The target is a DUF3088 domain-containing protein from Novispirillum itersonii: MARDILYLLHPAFASETGVRQFCPDCMIVEGLLATVPGLREGLDIRYVDFPRPRQAIVDFVGPEKQGCPLLIRDTPQGRTVTEDMTEILTCLVHAHGVPAARGRVVL

The starting nanobody, numbered sequentially rather than by an antibody scheme, is: QVQLQESGGGVVGPGGSLRLACAFSGRALRIKYTAWFRQTPGEERDFVAAISAKDGGPSYGDFVEGRFTITRDNAKNTVNLQMNFLKPEDTADYYCAALFSEDKSSYKYYWGQGTQVTVSS

Predicted complex (target, then binder):
Amino acid sequence: MARDILYLLHPAFASETGVRQFCPDCMIVEGLLATVPGLREGLDIRYVDFPRPRQAIVDFVGPEKQGCPLLIRDTPQGRTVTEDMTEILTCLVHAHGVPAARGRVVL
Amino acid sequence: QVQLQESGGGVVGPGGSLRLACAFSGRALRIKYTAWFRQTPGEERDFVAAISAKDGGPSYGDFVEGRFTITRDNAKNTVNLQMNFLKPEDTADYYCAALFSEDKSSYKYYWGQGTQVTVSS
């Protein structure tokens, strides 16, 4: 089966007004990638730039959701696409060997 | 449950045209979009086009470059993809998909069986 895909923003970017920013949820994922053995190899990690449209996402899954982190899971039955951080963390914990998140709801 | 059946695939030369059809049956009232995706061996399925069940509004992947047109025929319960100016890189299995919304942050596509398109010299 194909690996689960996570789209992330590059760690630092300029907003629409030129202000330097980072995506907090993307940084949570980066921290997990850096610390959980085998996690990066078990996922297909793809980086996109901040400005919309995020064409790599659109060309892969369509324009409906372009928020990051974006999780795409392919199964024989279909494809699930989510930008909900609780669902993403739940998948990482249950399917990718990530320890449970202290102090956050994981469903 | 909705059933999806693709047809219209085949072999054409560069610059040629094909018309794919997706026939669906079952409970179509829950579908938000009908879409086409494509896949080459060893690669992921990429978005090609979608058409809204609500208002018929089409969407396309940027690589389509105006060459494909998605339309819906409500009388025949089909969605069609007219593919013009075909290139060798358009060679792929083409899948019809039905999109169902799970919630505001997520959705699912369910696949058809696929139809092969081959663009060869």

Every structure and outcome here is a computer prediction, and none has been confirmed by experiment.

We begin with four mutations in the binder's CDR3 loop: histidine in place of Ser105, glutamate in place of Ser106, tryptophan in place of Tyr107 and aspartate in place of Lys108. By the model, this candidate is far less likely to bind than the starting design. The original residues lie along the target from Thr80 to Asp84, pairing backbones with Val81 and Glu83. The mutant cannot be placed reliably, so we cannot tell which change is responsible.

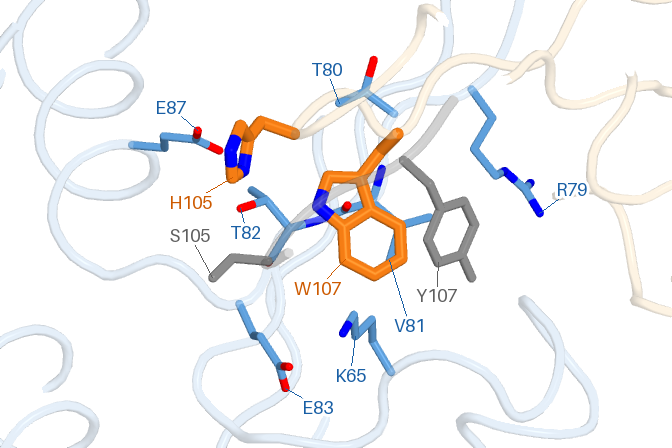
Tryptophan in place of Tyr107 and histidine in place of Ser105, overlaid on the earlier pose near target Lys65, Val81 and Glu83, with old side chains gray, new ones orange and target residues blue. These views use one predicted model apiece and draw its polar contacts as dashes; the text follows the consensus of the predictions, so the two can differ.

Next come tryptophan in place of Tyr33, glutamate in place of Asp103, threonine in place of Lys108 and arginine in place of Tyr109. The modelled interface deteriorates sharply against the start. Originally, binder Tyr33 hydrogen-bonds to target Glu64, and binder Tyr109 pairs backbones with target Arg79. Two neighbouring arginines might repel, but the new arrangement is too uncertain to say.

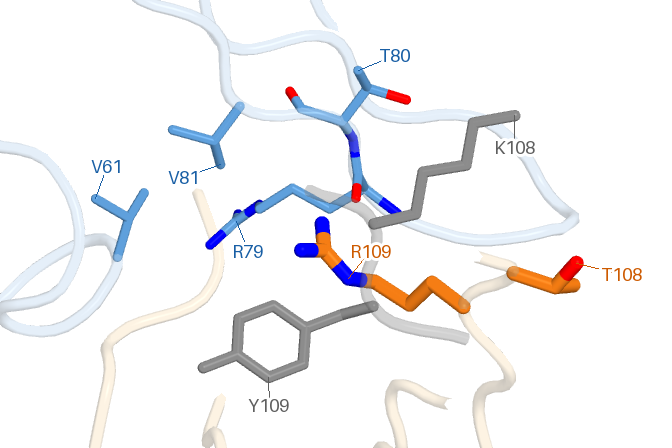
Arginine in place of Tyr109 and threonine in place of Lys108, overlaid on the earlier pose near target Arg79 and Thr80.

Another candidate has tryptophan in place of Tyr33, alanine in place of Ser106, arginine in place of Tyr109 and valine in place of Tyr110. It is much less likely to bind, by the model. Binder Ser106 normally rests against target Thr82, while Tyr110 only grazes the target. No dependable complex emerges, though the two mutations shared with the previous candidate are natural suspects.

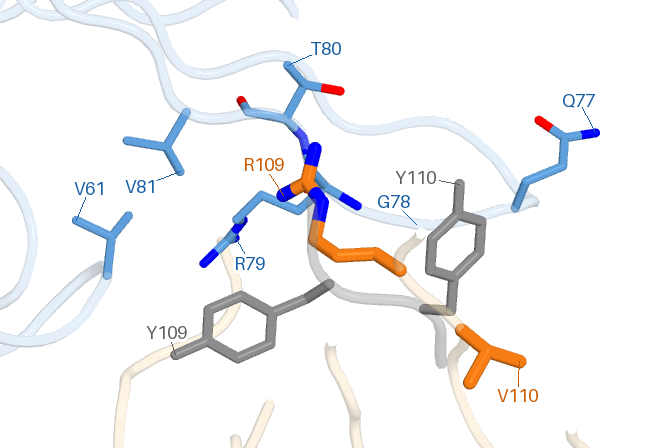
Arginine in place of Tyr109 and valine in place of Tyr110, overlaid on the earlier pose near target Gln77, Gly78 and Arg79.

Now take isoleucine in place of Lys108, alone. The modelled interface improves greatly, and this becomes the running best. The lysine lies against target Thr80, whereas isoleucine only brushes Thr80 and Arg79, so added contact does not explain the gain. Perhaps it helps to remove a positive charge near that arginine, or a beta-branched residue suits the extended backbone.

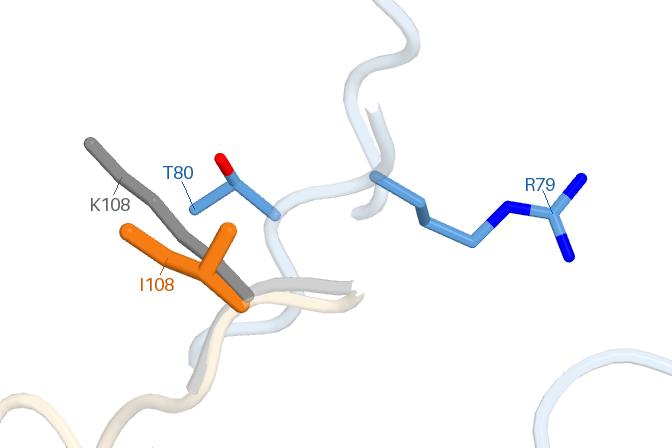
Isoleucine in place of Lys108, beside target Arg79 and Thr80.

Onto that go methionine in place of Ala28 and threonine in place of Asp103. By the model, the candidate is more likely to bind, and both mutations are carried forward. Position 28, in CDR1, makes no lasting contact either way. Threonine removes a negative charge near target Glu87, plausibly easing repulsion, although neither mutation is tested alone. Binder Ile108 also settles against target Thr80, while binder Ser106 loses hydrogen bonds to target Thr82 and Glu87.

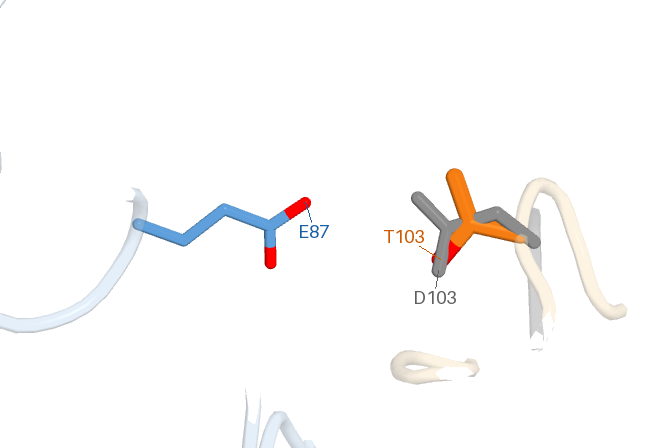
Threonine in place of Asp103, beside target Glu87.

With leucine in place of Ile31 and tyrosine in place of Ser52, the modelled interface deteriorates badly. Neither original residue, in CDR1 and CDR2 respectively, steadily touches the target. The new tyrosine hydrogen-bonds to target Glu64, but binder Tyr33 loses its own bond to that glutamate. The new interaction may be displacing a more useful one.

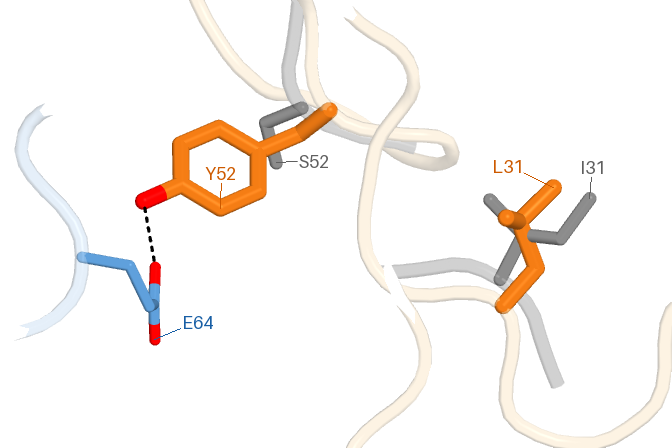
Tyrosine in place of Ser52 and leucine in place of Ile31, with target Glu64.

Consider lysine in place of Ser59, aspartate in place of Tyr107, arginine in place of Ile108 and glutamine in place of Tyr110. The model makes this candidate far less likely to bind. Binder Tyr107 nestles against target Glu64, Lys65 and Val81 and hydrogen-bonds to the backbone of Val61. Aspartate gains a salt bridge to Lys65, but gives up the Val61 bond and much of the packing, and brings negative charge near Glu64. That trade may outweigh the new arginine's hydrogen bond to the backbone of target Gln77.

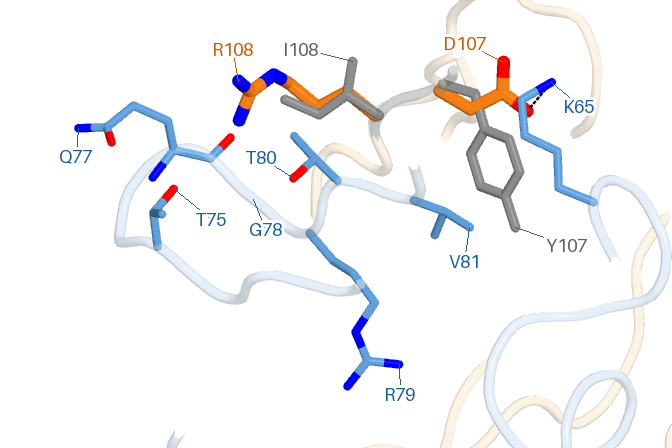
Aspartate in place of Tyr107 and arginine in place of Ile108, with target Lys65, Gln77, Thr80 and Val81.

Lysine in place of Ser105, together with isoleucine in place of Tyr109, leaves the modelled interface about level, and the running best stands. Both positions keep their backbone pairing. Lysine adds contact with target Glu83, while isoleucine exchanges the tyrosine's hydrogen bond to target Val61 for packing against target Arg79.

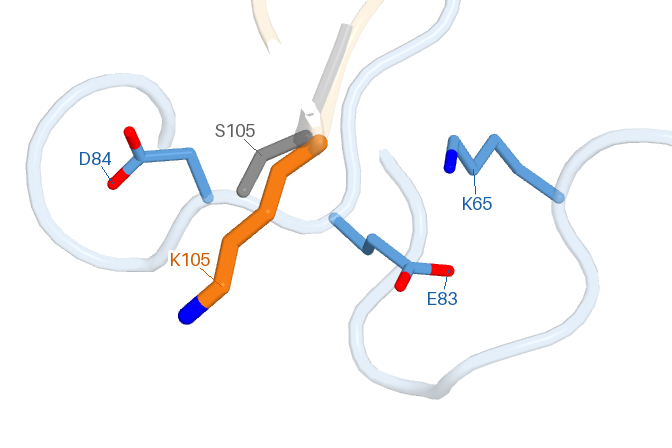
Lysine in place of Ser105, with target Lys65, Glu83 and Asp84.

Pair lysine in place of Ser105 with glutamate in place of Tyr107, and binding becomes far less likely, by the model. There is no trustworthy pose to inspect. Since the lysine has just been tolerated, suspicion falls on replacing the aromatic ring with an acid beside target Glu64.

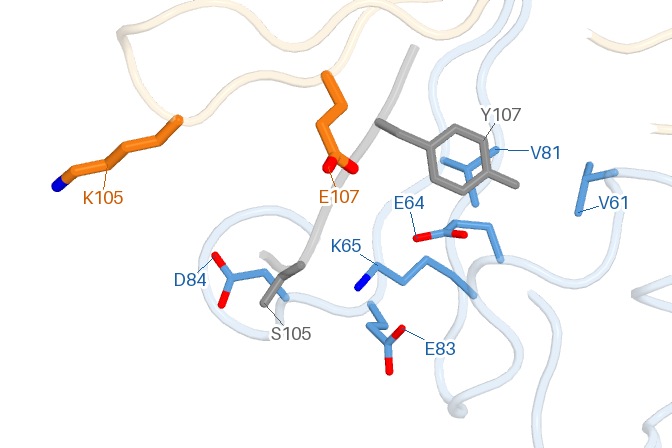
Glutamate in place of Tyr107 and lysine in place of Ser105, overlaid on the earlier pose near target Glu64, Lys65 and Glu83.

The next candidate carries phenylalanine in place of Tyr33 and asparagine in place of Tyr107. Its modelled interface deteriorates greatly. Phenylalanine still touches target Glu64 but lacks the hydroxyl to bond with it. Asparagine keeps the backbone pairing with target Val81, yet loses the bond to Val61 and the packing against Glu64 and Val81. Backbone pairing alone appears insufficient.

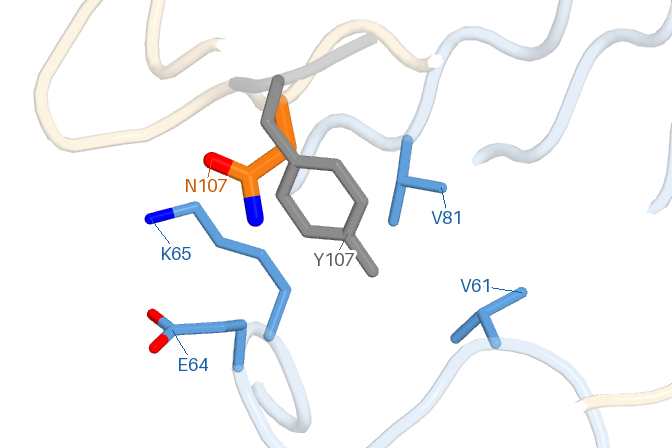
Asparagine in place of Tyr107, with target Val61, Glu64, Lys65 and Val81.

Here is isoleucine in place of Tyr109 by itself. This candidate is less likely to bind, by the model. Isoleucine leans on target Arg79 but cannot reproduce the tyrosine's hydrogen bond to the backbone of target Val61. Nearby, the binder's framework residue Trp111 loses its hold on target Gln77 and Gly78, and a new contact from binder Tyr110 to Gln77 apparently does not compensate.

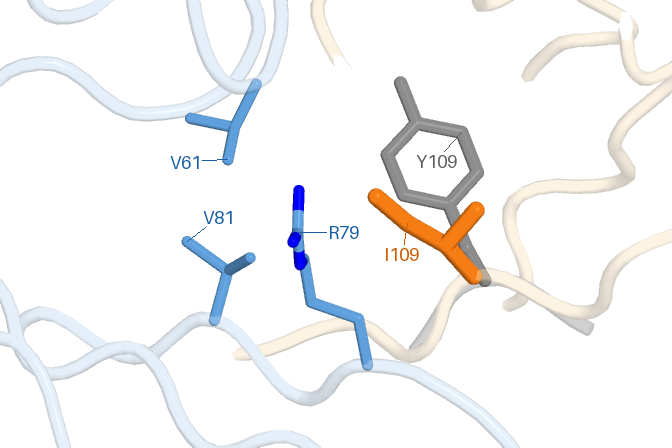
Isoleucine in place of Tyr109, with target Val61, Arg79 and Val81.

We move to methionine in place of Tyr33, leucine in place of Ser59, serine in place of Thr103 and tryptophan in place of Tyr107. The modelled interface deteriorates severely, with no reliable placement of the binder. Both tyrosines that meet target Glu64 change at once, as does the serine against target Pro63, so their effects cannot be separated.

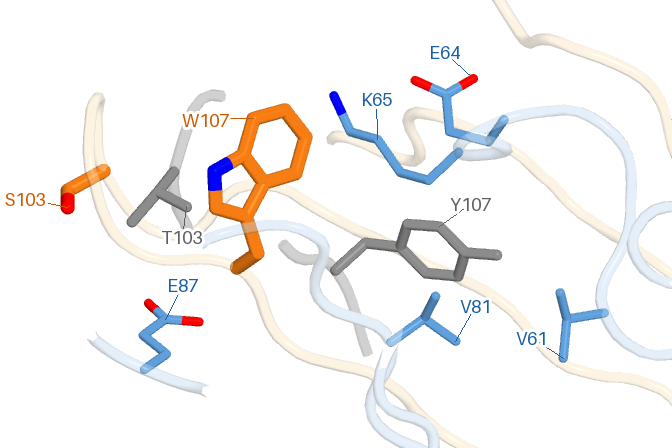
Tryptophan in place of Tyr107 and serine in place of Thr103, overlaid on the earlier pose near target Glu64, Lys65 and Glu87.

What about lysine in place of Ser105 alone? By the model, it is about as likely to bind as the running best, and it is not kept. The backbone bond to target Glu83 and the contact with Asp84 persist, and extra packing against Glu83 brings no evident benefit. Despite those acidic neighbours, this position may work mainly through its backbone.

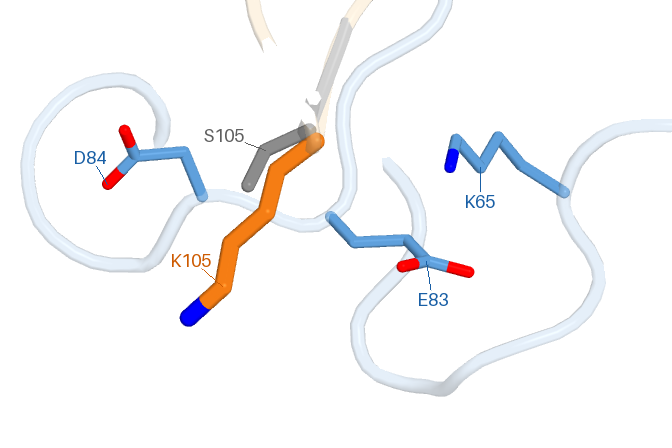
Lysine in place of Ser105, beside target Glu83 and Asp84.

Then we have arginine in place of Tyr33, tyrosine in place of Leu99, tyrosine in place of Ser105 and leucine in place of Tyr109. Binding is far less likely, according to the model. The mutations remove the hydroxyls that bond to target Glu64 and Val61, and enlarge binder position 99, which has no regular target contact. The predicted complex is too uncertain to show which matters.

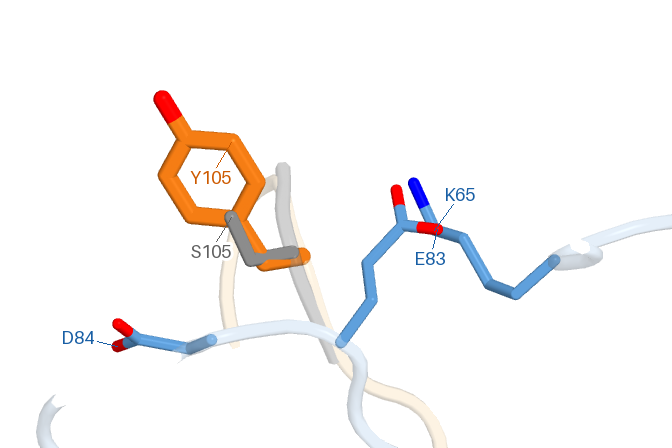
Tyrosine in place of Ser105, with target Lys65, Glu83 and Asp84.

Another candidate combines leucine in place of Glu102, serine in place of Lys104, lysine in place of Ser105 and isoleucine in place of Tyr109. The modelled interface improves, and all four join the running best. Leucine lightly touches target Thr80, and serine keeps the backbone bond to target Lys65. The lysine and isoleucine again add packing against target Glu83 and Arg79. That pair makes no difference on its own, so the gain seems to need the change at 102, 104 or both, possibly because serine removes a positive charge near target Lys65.

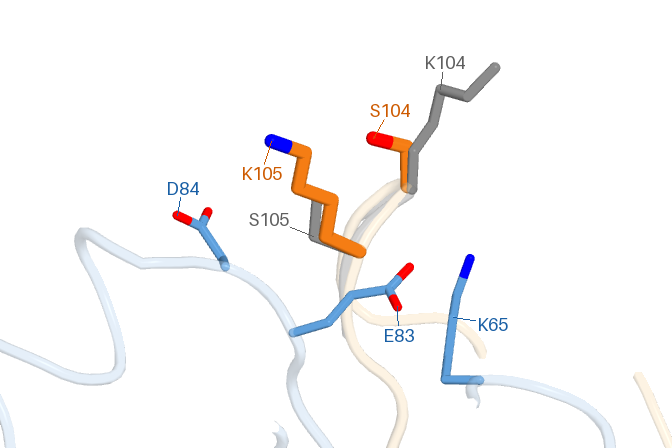
Lysine in place of Ser105 and serine in place of Lys104, with target Lys65, Glu83 and Asp84.

From there, take asparagine in place of Thr103, glycine in place of Ser106, leucine in place of Ile108 and alanine in place of Ile109. The modelled interface deteriorates steeply. In the running best, the serine meets target Thr82 and the isoleucines cover target Gln77 through Thr80. Glycine could loosen this stretch and alanine could thin its packing, but without a credible pose that remains conjecture.

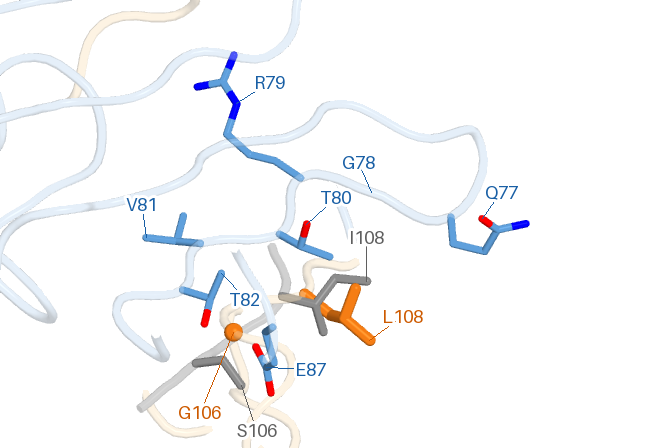
Leucine in place of Ile108 and glycine in place of Ser106, overlaid on the earlier pose near target Gln77, Thr80 and Thr82.

With valine in place of Lys105, tyrosine in place of Ser106, isoleucine in place of Tyr107 and leucine in place of Ile108, the candidate is much less likely to bind, by the model. These residues run along the target's strand, and their new contacts are unresolved. One possible cost is that isoleucine cannot supply the tyrosine's hydrogen bond to target Val61.

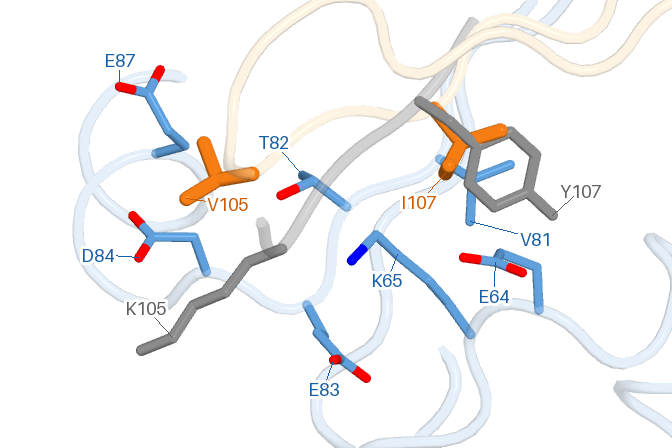
Isoleucine in place of Tyr107 and valine in place of Lys105, with target Glu64, Lys65, Val81 and Glu83.

Next are leucine in place of Thr103 and leucine in place of Tyr107. The modelled interface deteriorates greatly, leaving the binder's position in doubt. The threonine only skims target Glu87, whereas the tyrosine reaches both the target's Glu64 loop and its Val81 strand. Losing that bridge seems the likelier cause.

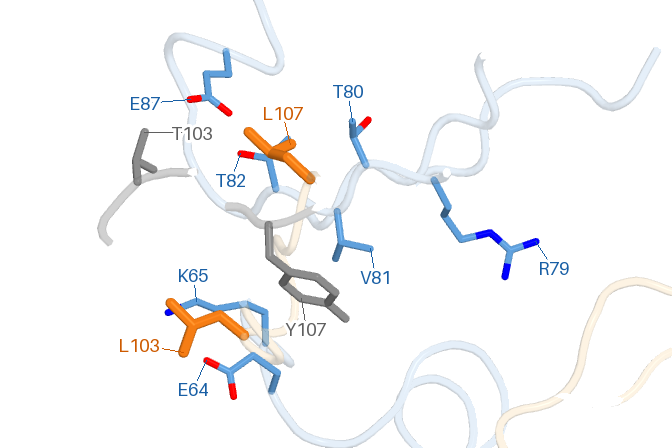
Leucine in place of both Tyr107 and Thr103, overlaid on the earlier pose near target Glu64, Val81 and Glu87.

Now consider tryptophan in place of Tyr33 and valine in place of Ile109. By the model, this candidate is less likely to bind. Tryptophan preserves a hydrogen bond to target Glu64, and valine preserves the backbone pairing with target Arg79 but no longer packs against it. Either that lost packing or the bulkier ring could be responsible.

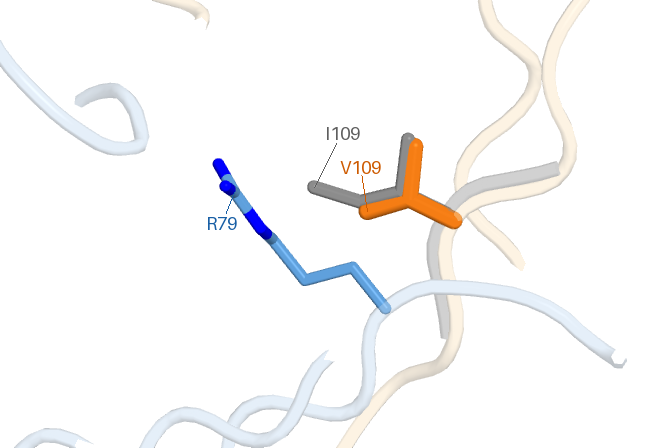
Valine in place of Ile109, beside target Arg79.

The best design overall therefore carries Met28, Leu102, Thr103, Ser104, Lys105, Ile108 and Ile109, and by the model it is far more likely to bind than the start. Its sequence is: QVQLQESGGGVVGPGGSLRLACAFSGRMLRIKYTAWFRQTPGEERDFVAAISAKDGGPSYGDFVEGRFTITRDNAKNTVNLQMNFLKPEDTADYYCAALFSLTSKSYIIYWGQGTQVTVSS

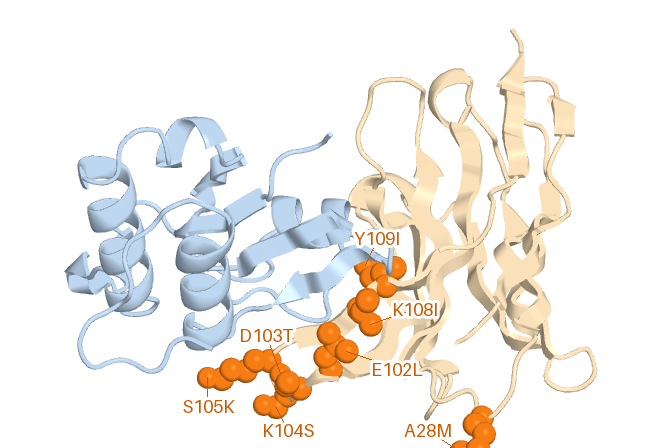
The whole final complex, with the target pale blue, the binder pale orange and the side chains that differ from the start as orange spheres.

So what does this target want? The predictions favor a CDR3 that runs alongside its strand, with binder positions 105, 107 and 109 pairing backbones with target Glu83, Val81 and Arg79. They favor tyrosine at 107, offering a ring for packing and a hydroxyl for target Val61, and tyrosine at 33, bonding to target Glu64. Every candidate replacing either fares worse, although always with other mutations present. In the confidently predicted final complex, binder Phe47 also lies across target Asp59 to Pro63, and binder Lys32 and Glu44 form salt bridges with target Glu64 and Arg46, contacts whose importance is untested.

At binder position 108, the predictions strongly favor isoleucine over lysine. Position 105 accepts serine or lysine, while 109 prefers tyrosine to isoleucine unless other changes accompany the swap. More tentatively, they favor small, uncharged polar residues at 103, 104 and 106. They argue against putting acidic side chains beside target Glu64 or Glu87, and against gaining a hydrogen bond or salt bridge at the expense of the contacts that binder Tyr33 and Tyr107 already make.